Side-chain changes in a nanobody against N-alpha-acetyltransferase 40

The target was N-alpha-acetyltransferase 40 from Rhabditida, possibly a single domain of it: MKADAKKKLVKKATKLINTENAIDGTKRFENISSEKVHFAFSWGTHLSDEEFEWVFQLFVINMRTMYQISQWGYDEVSKKQELRATTSRYIIAKNEDKKPIAYLHYRFDIDFDSAVLYCYEIQVEDKYQVKGIGSALLSIAECLGKKMSMDKLMATVFAFNGNSLAFFHKNGFSVDSSCPDAGDYLILSKPLSD

The starting nanobody, numbered sequentially along its chain and not by an antibody scheme, was: QVQLQESGGGSVQAGGSLKLSCAASGRGFSLLSVGWFRQAPGQDREFVATISIRFRARYADSVKGRFTISRDNAKNTGYLQMNSLKPEDTAVYYCAASSDGSTRYEEDYEYWGQGTQVTVSS

All the effects described here were obtained by scoring the binding interface of computationally predicted structures, and none was measured.

Phe55Pro, in the nanobody's CDR2, decreased predicted affinity. Phe55 had rested against the target's Trp72 while its backbone hydrogen-bonded to the target's Tyr185. Proline preserved both interactions and added packing on Tyr185, so lost contacts did not explain the result. Its ring restricts the backbone, which may have suited this loop poorly. The starting sequence remained the working design.

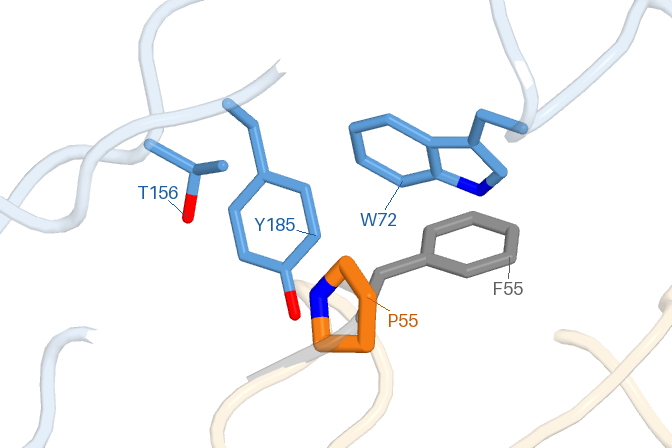
Phe55Pro beside Trp72, Thr156 and Tyr185, with the old side chain in gray, the new one in orange and target residues in blue. Each close-up shows one of several predicted models, with close polar atoms joined by dashes; the description keeps to bonds found in a majority of the models.

Phe55Trp scored about level with the working design. The larger ring reached the target's Tyr185 as well as Trp72, and the backbone hydrogen bond held. Extra aromatic surface apparently offered little here, and phenylalanine stayed.

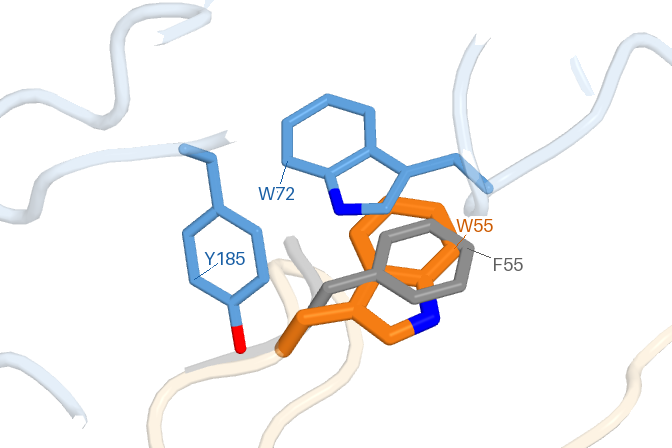
Phe55Trp with the target's Trp72 and Tyr185.

With Phe55Gly, predicted affinity increased. Glycine gave up the packing on the target's Trp72 but kept the backbone bond to Tyr185. Nearby, the nanobody's Arg54 lost its hydrogen bond to Tyr67, while its Thr50 settled against Phe112, Ala57 formed a backbone-to-backbone bond with Ser178, and Arg58 bonded to Ser177. A more flexible backbone probably let CDR2 seat itself better, something neither proline nor a large ring would allow. This mutant became the working design.

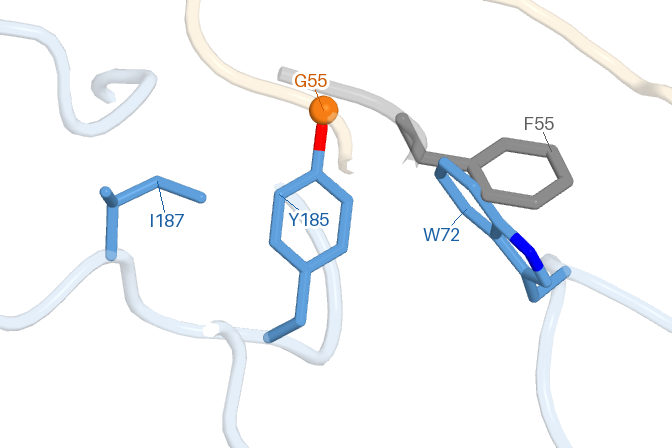
Phe55Gly with the target's Trp72, Tyr185 and Ile187.

Ser102Thr, in CDR3, scored above the working design and was carried forward. Serine had paired its backbone with that of the target's Phe112, and threonine extended the pairing to Ile110. Because threonine branches at its beta carbon and favors extended conformations, it may have held CDR3 in register with the end of this target strand.

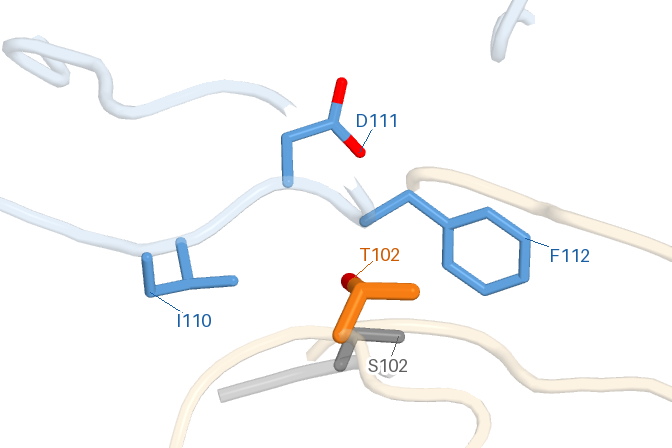
Ser102Thr with the target's Ile110, Asp111 and Phe112.

Arg54His/Gly101Thr caused a large decrease in predicted affinity. In CDR2, Arg54 had formed a salt bridge with the target's Glu82, lain against Trp72, Tyr118 and Tyr120, and made hydrogen bonds involving Tyr120 and Thr156. The shorter, mostly neutral histidine retained only the packing on Tyr120. In CDR3, Thr101 bonded to the target's Asp109 and Ile110, which glycine had only grazed, but the nanobody's Arg56 and Thr102 lost their bonds to Ile110, and Arg56 its salt bridge to Asp111. Losing Arg54 was a plausible cause, although the changes were not separated. Neither was kept.

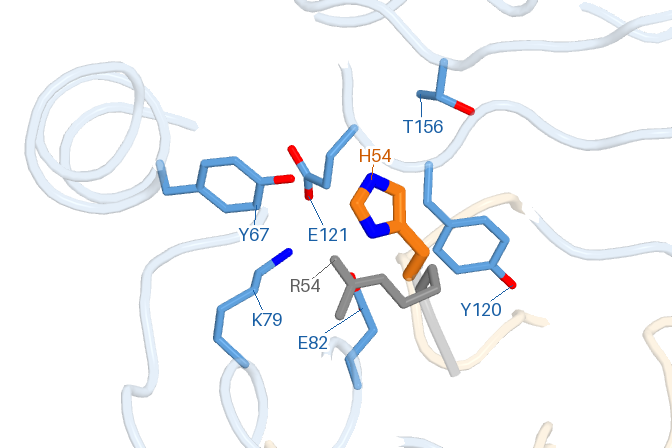
Arg54His, with the old binder laid onto the new pose, among the target's Tyr67, Lys79, Glu82, Tyr120, Glu121 and Thr156.

Arg58His, in CDR2, left predicted affinity essentially unchanged. Histidine still packed on the target's Phe112 and Ser178, and replaced the salt bridge to Asp111 with a hydrogen bond. The bond to Ser177 disappeared, but so did a positive charge close to the target's Lys152. These effects may have cancelled, and the change was not adopted.

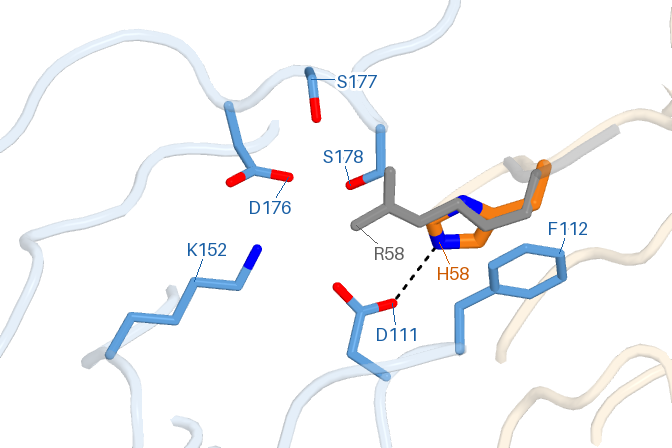
Arg58His with the target's Asp111, Phe112, Lys152, Ser177 and Ser178.

Ile53Arg/Thr102Ser also scored about the same as the working design. In CDR2, Ile53 had packed on the target's Tyr120. Arginine hydrogen-bonded to that tyrosine and formed a salt bridge with Asp109, at the price of approaching the target's Arg107. Returning to Ser102 removed the backbone bond to Ile110. A gain at position 53 could have masked a loss at 102, but the pair could not establish this, and both changes were dropped.

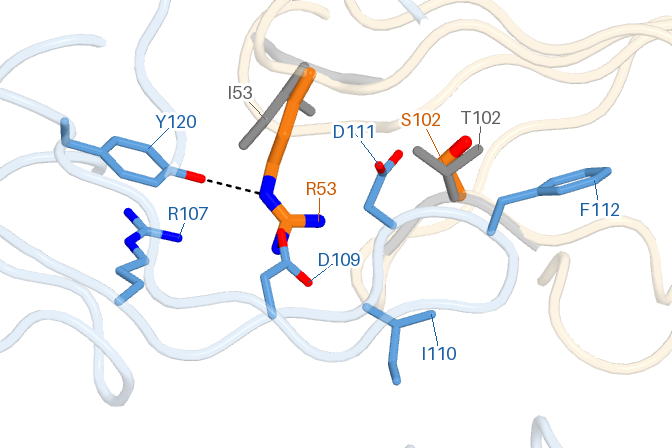
Ile53Arg/Thr102Ser with the target's Arg107, Asp109, Ile110, Phe112 and Tyr120.

Ala57Asn made no appreciable difference to predicted affinity. This CDR2 residue kept its backbone pairing with the target's Ser178, and the longer side chain reached Pro180. A polar amide may gain little from lying against a nonpolar proline ring. The working design retained alanine.

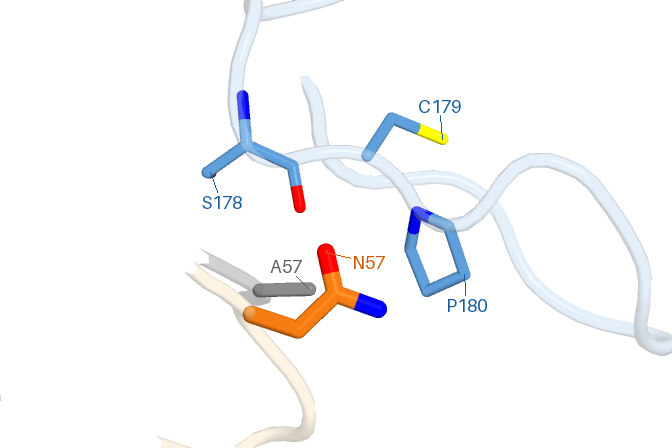
Ala57Asn with the target's Ser178, Cys179 and Pro180.

Predicted affinity increased with Ile53Asp, which entered the working design. Aspartate exchanged isoleucine's packing on the target's Tyr120 for a hydrogen bond to it, as arginine had done, suggesting that a polar partner suited this tyrosine. The contacts explained the gain only in part, since the new carboxylate lay near the target's negatively charged Asp109 and the nanobody's Arg54 lost its bond to the Tyr120 backbone.

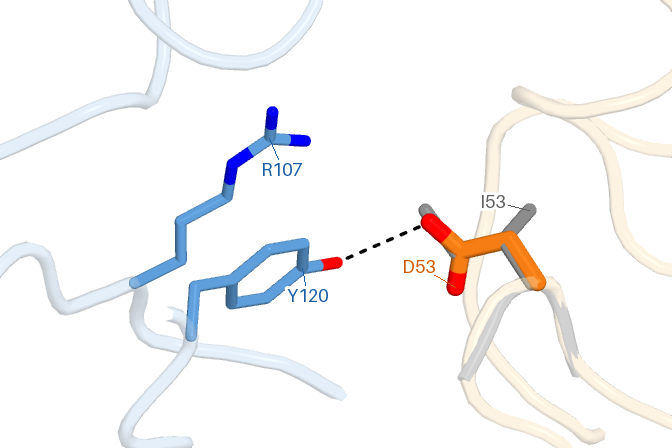
Ile53Asp with the target's Arg107 and Tyr120.

Arg58His, now made alongside Asp53, scored level with the working design. Here arginine had formed salt bridges with the target's Asp176 as well as Asp111. Histidine again made do with a hydrogen bond to Asp111 and packing on Phe112 and Ser178, while the nanobody's Arg56 and Thr102 lost bonds to Ile110 and Asp111, respectively. Position 58 evidently did not need a full positive charge, but arginine stayed.

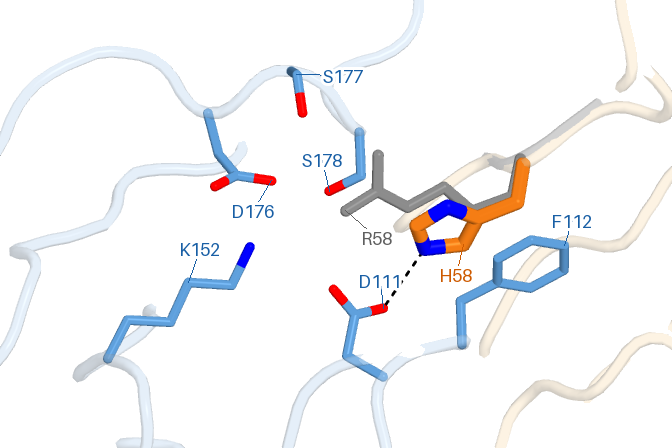
Arg58His with the target's Asp111, Phe112, Lys152, Asp176 and Ser178.

Arg56Asn/Arg58His scored above the working design, and both changes were carried forward. In CDR2, Arg56 had made salt bridges with the target's Asp109 and Asp111 and packed widely, including on Tyr118, Met154 and Ile187. Asparagine surrendered the salt bridges, stayed against Asp111, Tyr118 and Ile187, and hydrogen-bonded to Tyr118 and Ser178. His58 bonded to Asp111 and packed on it. Since Arg58His alone had been neutral in the same background, the gain pointed to Asn56, by itself or together with histidine. Burying a compact amide may have cost less than stripping water from a charged arginine.

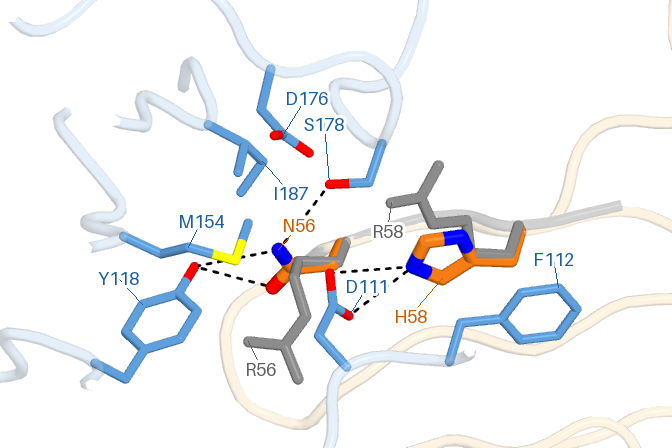
Arg56Asn/Arg58His with the target's Asp111, Phe112, Tyr118, Met154, Ser178 and Ile187.

Gly55Ala/Arg104Asp scored far below the working design and was set aside. Alanine touched the target's Trp72 and Tyr185 but lost the backbone hydrogen bond to Tyr185. In CDR3, Asp104 still packed on the target's Phe112, but could not replace arginine's salt bridge to Asp113. The nanobody's Thr102 also lost its bond to Asp111. Either change could have been responsible, as one restricted a flexible backbone and the other brought negative charge to an acidic loop.

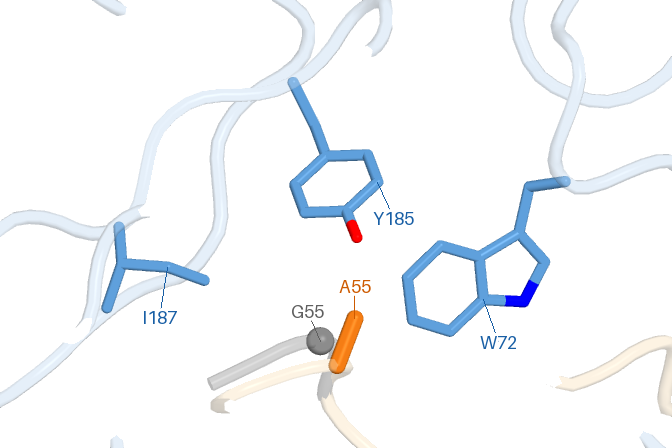
Gly55Ala with the target's Trp72, Tyr185 and Ile187.

Leu31Lys, in CDR1, decreased predicted affinity. Leucine had packed against Gln81 and Glu82 on a target helix. Lysine hydrogen-bonded to Gln81 but made no salt bridge with Glu82, and the nanobody's Thr102 lost its backbone pairing with Ile110. Nonpolar packing seemed to be worth more here than a hydrogen bond from a flexible side chain, so leucine was retained.

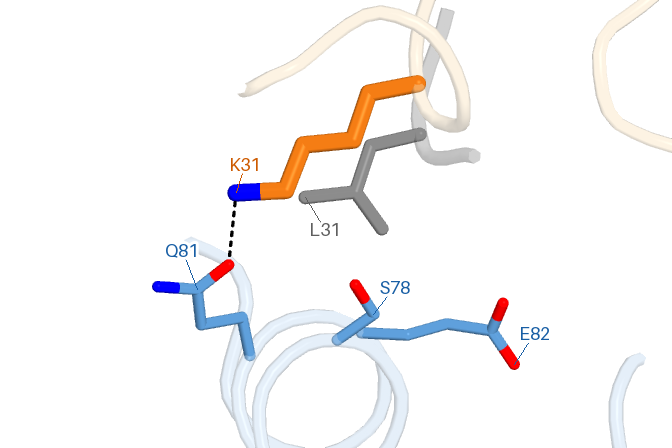
Leu31Lys with the target's Ser78, Gln81 and Glu82.

Arg54Lys/Asp108Gly fell below the working design in predicted affinity. Lysine kept the packing on the target's Tyr118 and Tyr120 and the backbone bond to Thr156, but formed its salt bridge with Asp109 instead of Glu82. It also bonded to Tyr120, while the nanobody's Asp53 lost that bond and Leu31 came away from the helix. In CDR3, Gly108 removed aspartate's salt bridge to the target's Lys7. Conserving the charge at position 54 thus did not conserve its partners, though the decrease could not be assigned to either change. Both were discarded.

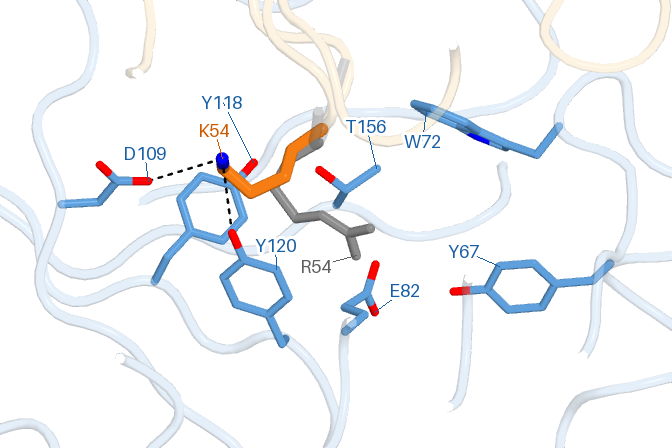
Arg54Lys with the target's Glu82, Asp109, Tyr118, Tyr120 and Thr156.

Ser52Gly/Ala57Ile raised predicted affinity and became the working design. Neither serine nor glycine at position 52 of CDR2 made steady contact with the target. Ile57 kept the backbone pairing with the target's Ser178 and packed on Pro180, while the nanobody's Asn56 left Tyr118 and hydrogen-bonded to Asp111. Asparagine at 57 had reached Pro180 without benefit, so a nonpolar side chain may have been the better match. Gly52 could equally have helped by loosening the loop, and neither change was tested alone.

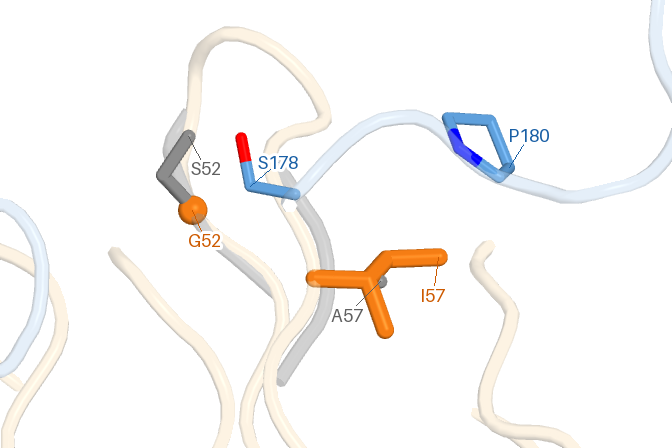
Ser52Gly/Ala57Ile with the target's Ser178 and Pro180.

Arg104Glu had little effect on predicted affinity and was not kept. Glutamate stayed against the target's Phe112 and lost the salt bridge to Asp113, which therefore appeared dispensable. This cast suspicion on Ala55 in the earlier Gly55Ala/Arg104Asp mutant, although aspartate is shorter than glutamate and might have behaved differently.

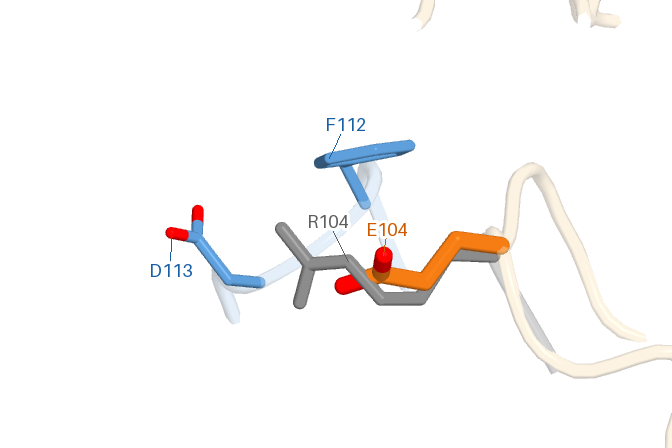
Arg104Glu with the target's Phe112 and Asp113.

Arg104Leu scored below the working design, so arginine stayed. Leucine likewise packed on the target's Phe112 without the salt bridge, but glutamate had shown that this loss alone was tolerable. Here the nanobody's Thr50 also lost contact with Phe112, and new packing by its Arg71 on Trp72 and Asp108 on Lys7 did not compensate. A branched, nonpolar side chain may have fitted around Phe112 less well than a long one with a charged tip.

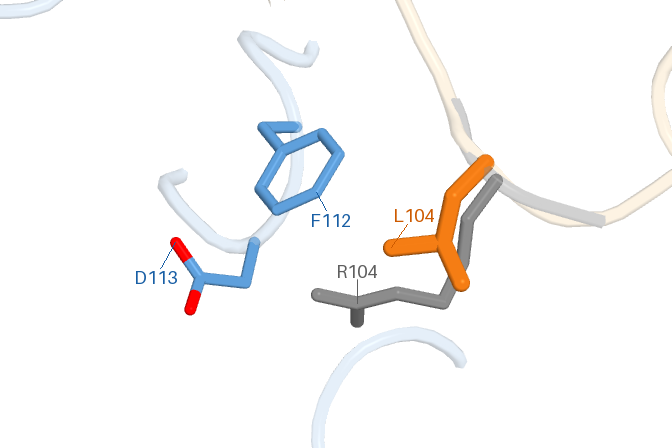
Arg104Leu with the target's Phe112 and Asp113.

The best design overall carried Ser52Gly/Ile53Asp/Phe55Gly/Arg56Asn/Ala57Ile/Arg58His/Ser102Thr. It scored far above the starting nanobody, and its interface was predicted with confidence.

Its sequence was: QVQLQESGGGSVQAGGSLKLSCAASGRGFSLLSVGWFRQAPGQDREFVATIGDRGNIHYADSVKGRFTISRDNAKNTGYLQMNSLKPEDTAVYYCAASSDGTTRYEEDYEYWGQGTQVTVSS

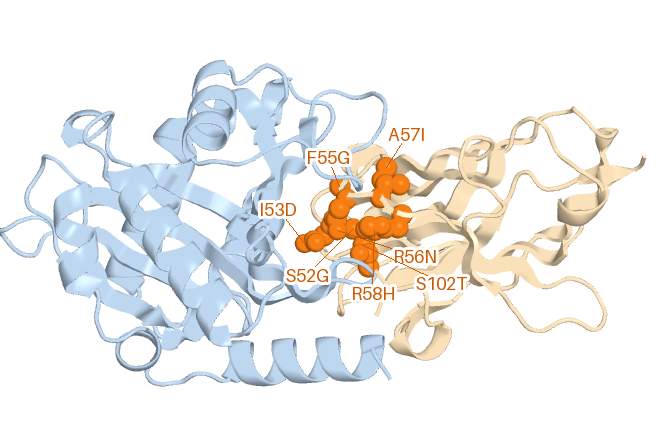
The whole final complex, with the target in pale blue, the nanobody in pale orange and the side chains that differ from the start as orange spheres.

For this target, the predictions favored an interface carried mainly by CDR2, with CDR3 paired along the target's Ile110 to Phe112. In CDR2 they favored aspartate at 53 to bond with the target's Tyr120, arginine at 54 to reach Glu82 across Tyr118 and Tyr120, and glycine at 55 with its backbone bonded to Tyr185. Compact polar residues at 56 and 58 suited the target's Asp111, and isoleucine at 57, accompanied by Gly52, suited Pro180. Elsewhere on the nanobody, they favored threonine at 102 for backbone pairing, leucine at 31 against the helix, and a long, charged side chain of either sign at 104, which joined Phe47, Thr50 and His58 around the target's Phe112. Asp108 supplied a salt bridge to the target's Lys7.

The predictions disfavored proline at 55, lysine at 31 and leucine at 104. With less certainty, because these came in paired changes, they also argued against alanine at 55 or replacing Arg54. Overall they tended to favor a well-seated backbone and fitting side chains over added bulk or additional salt bridges.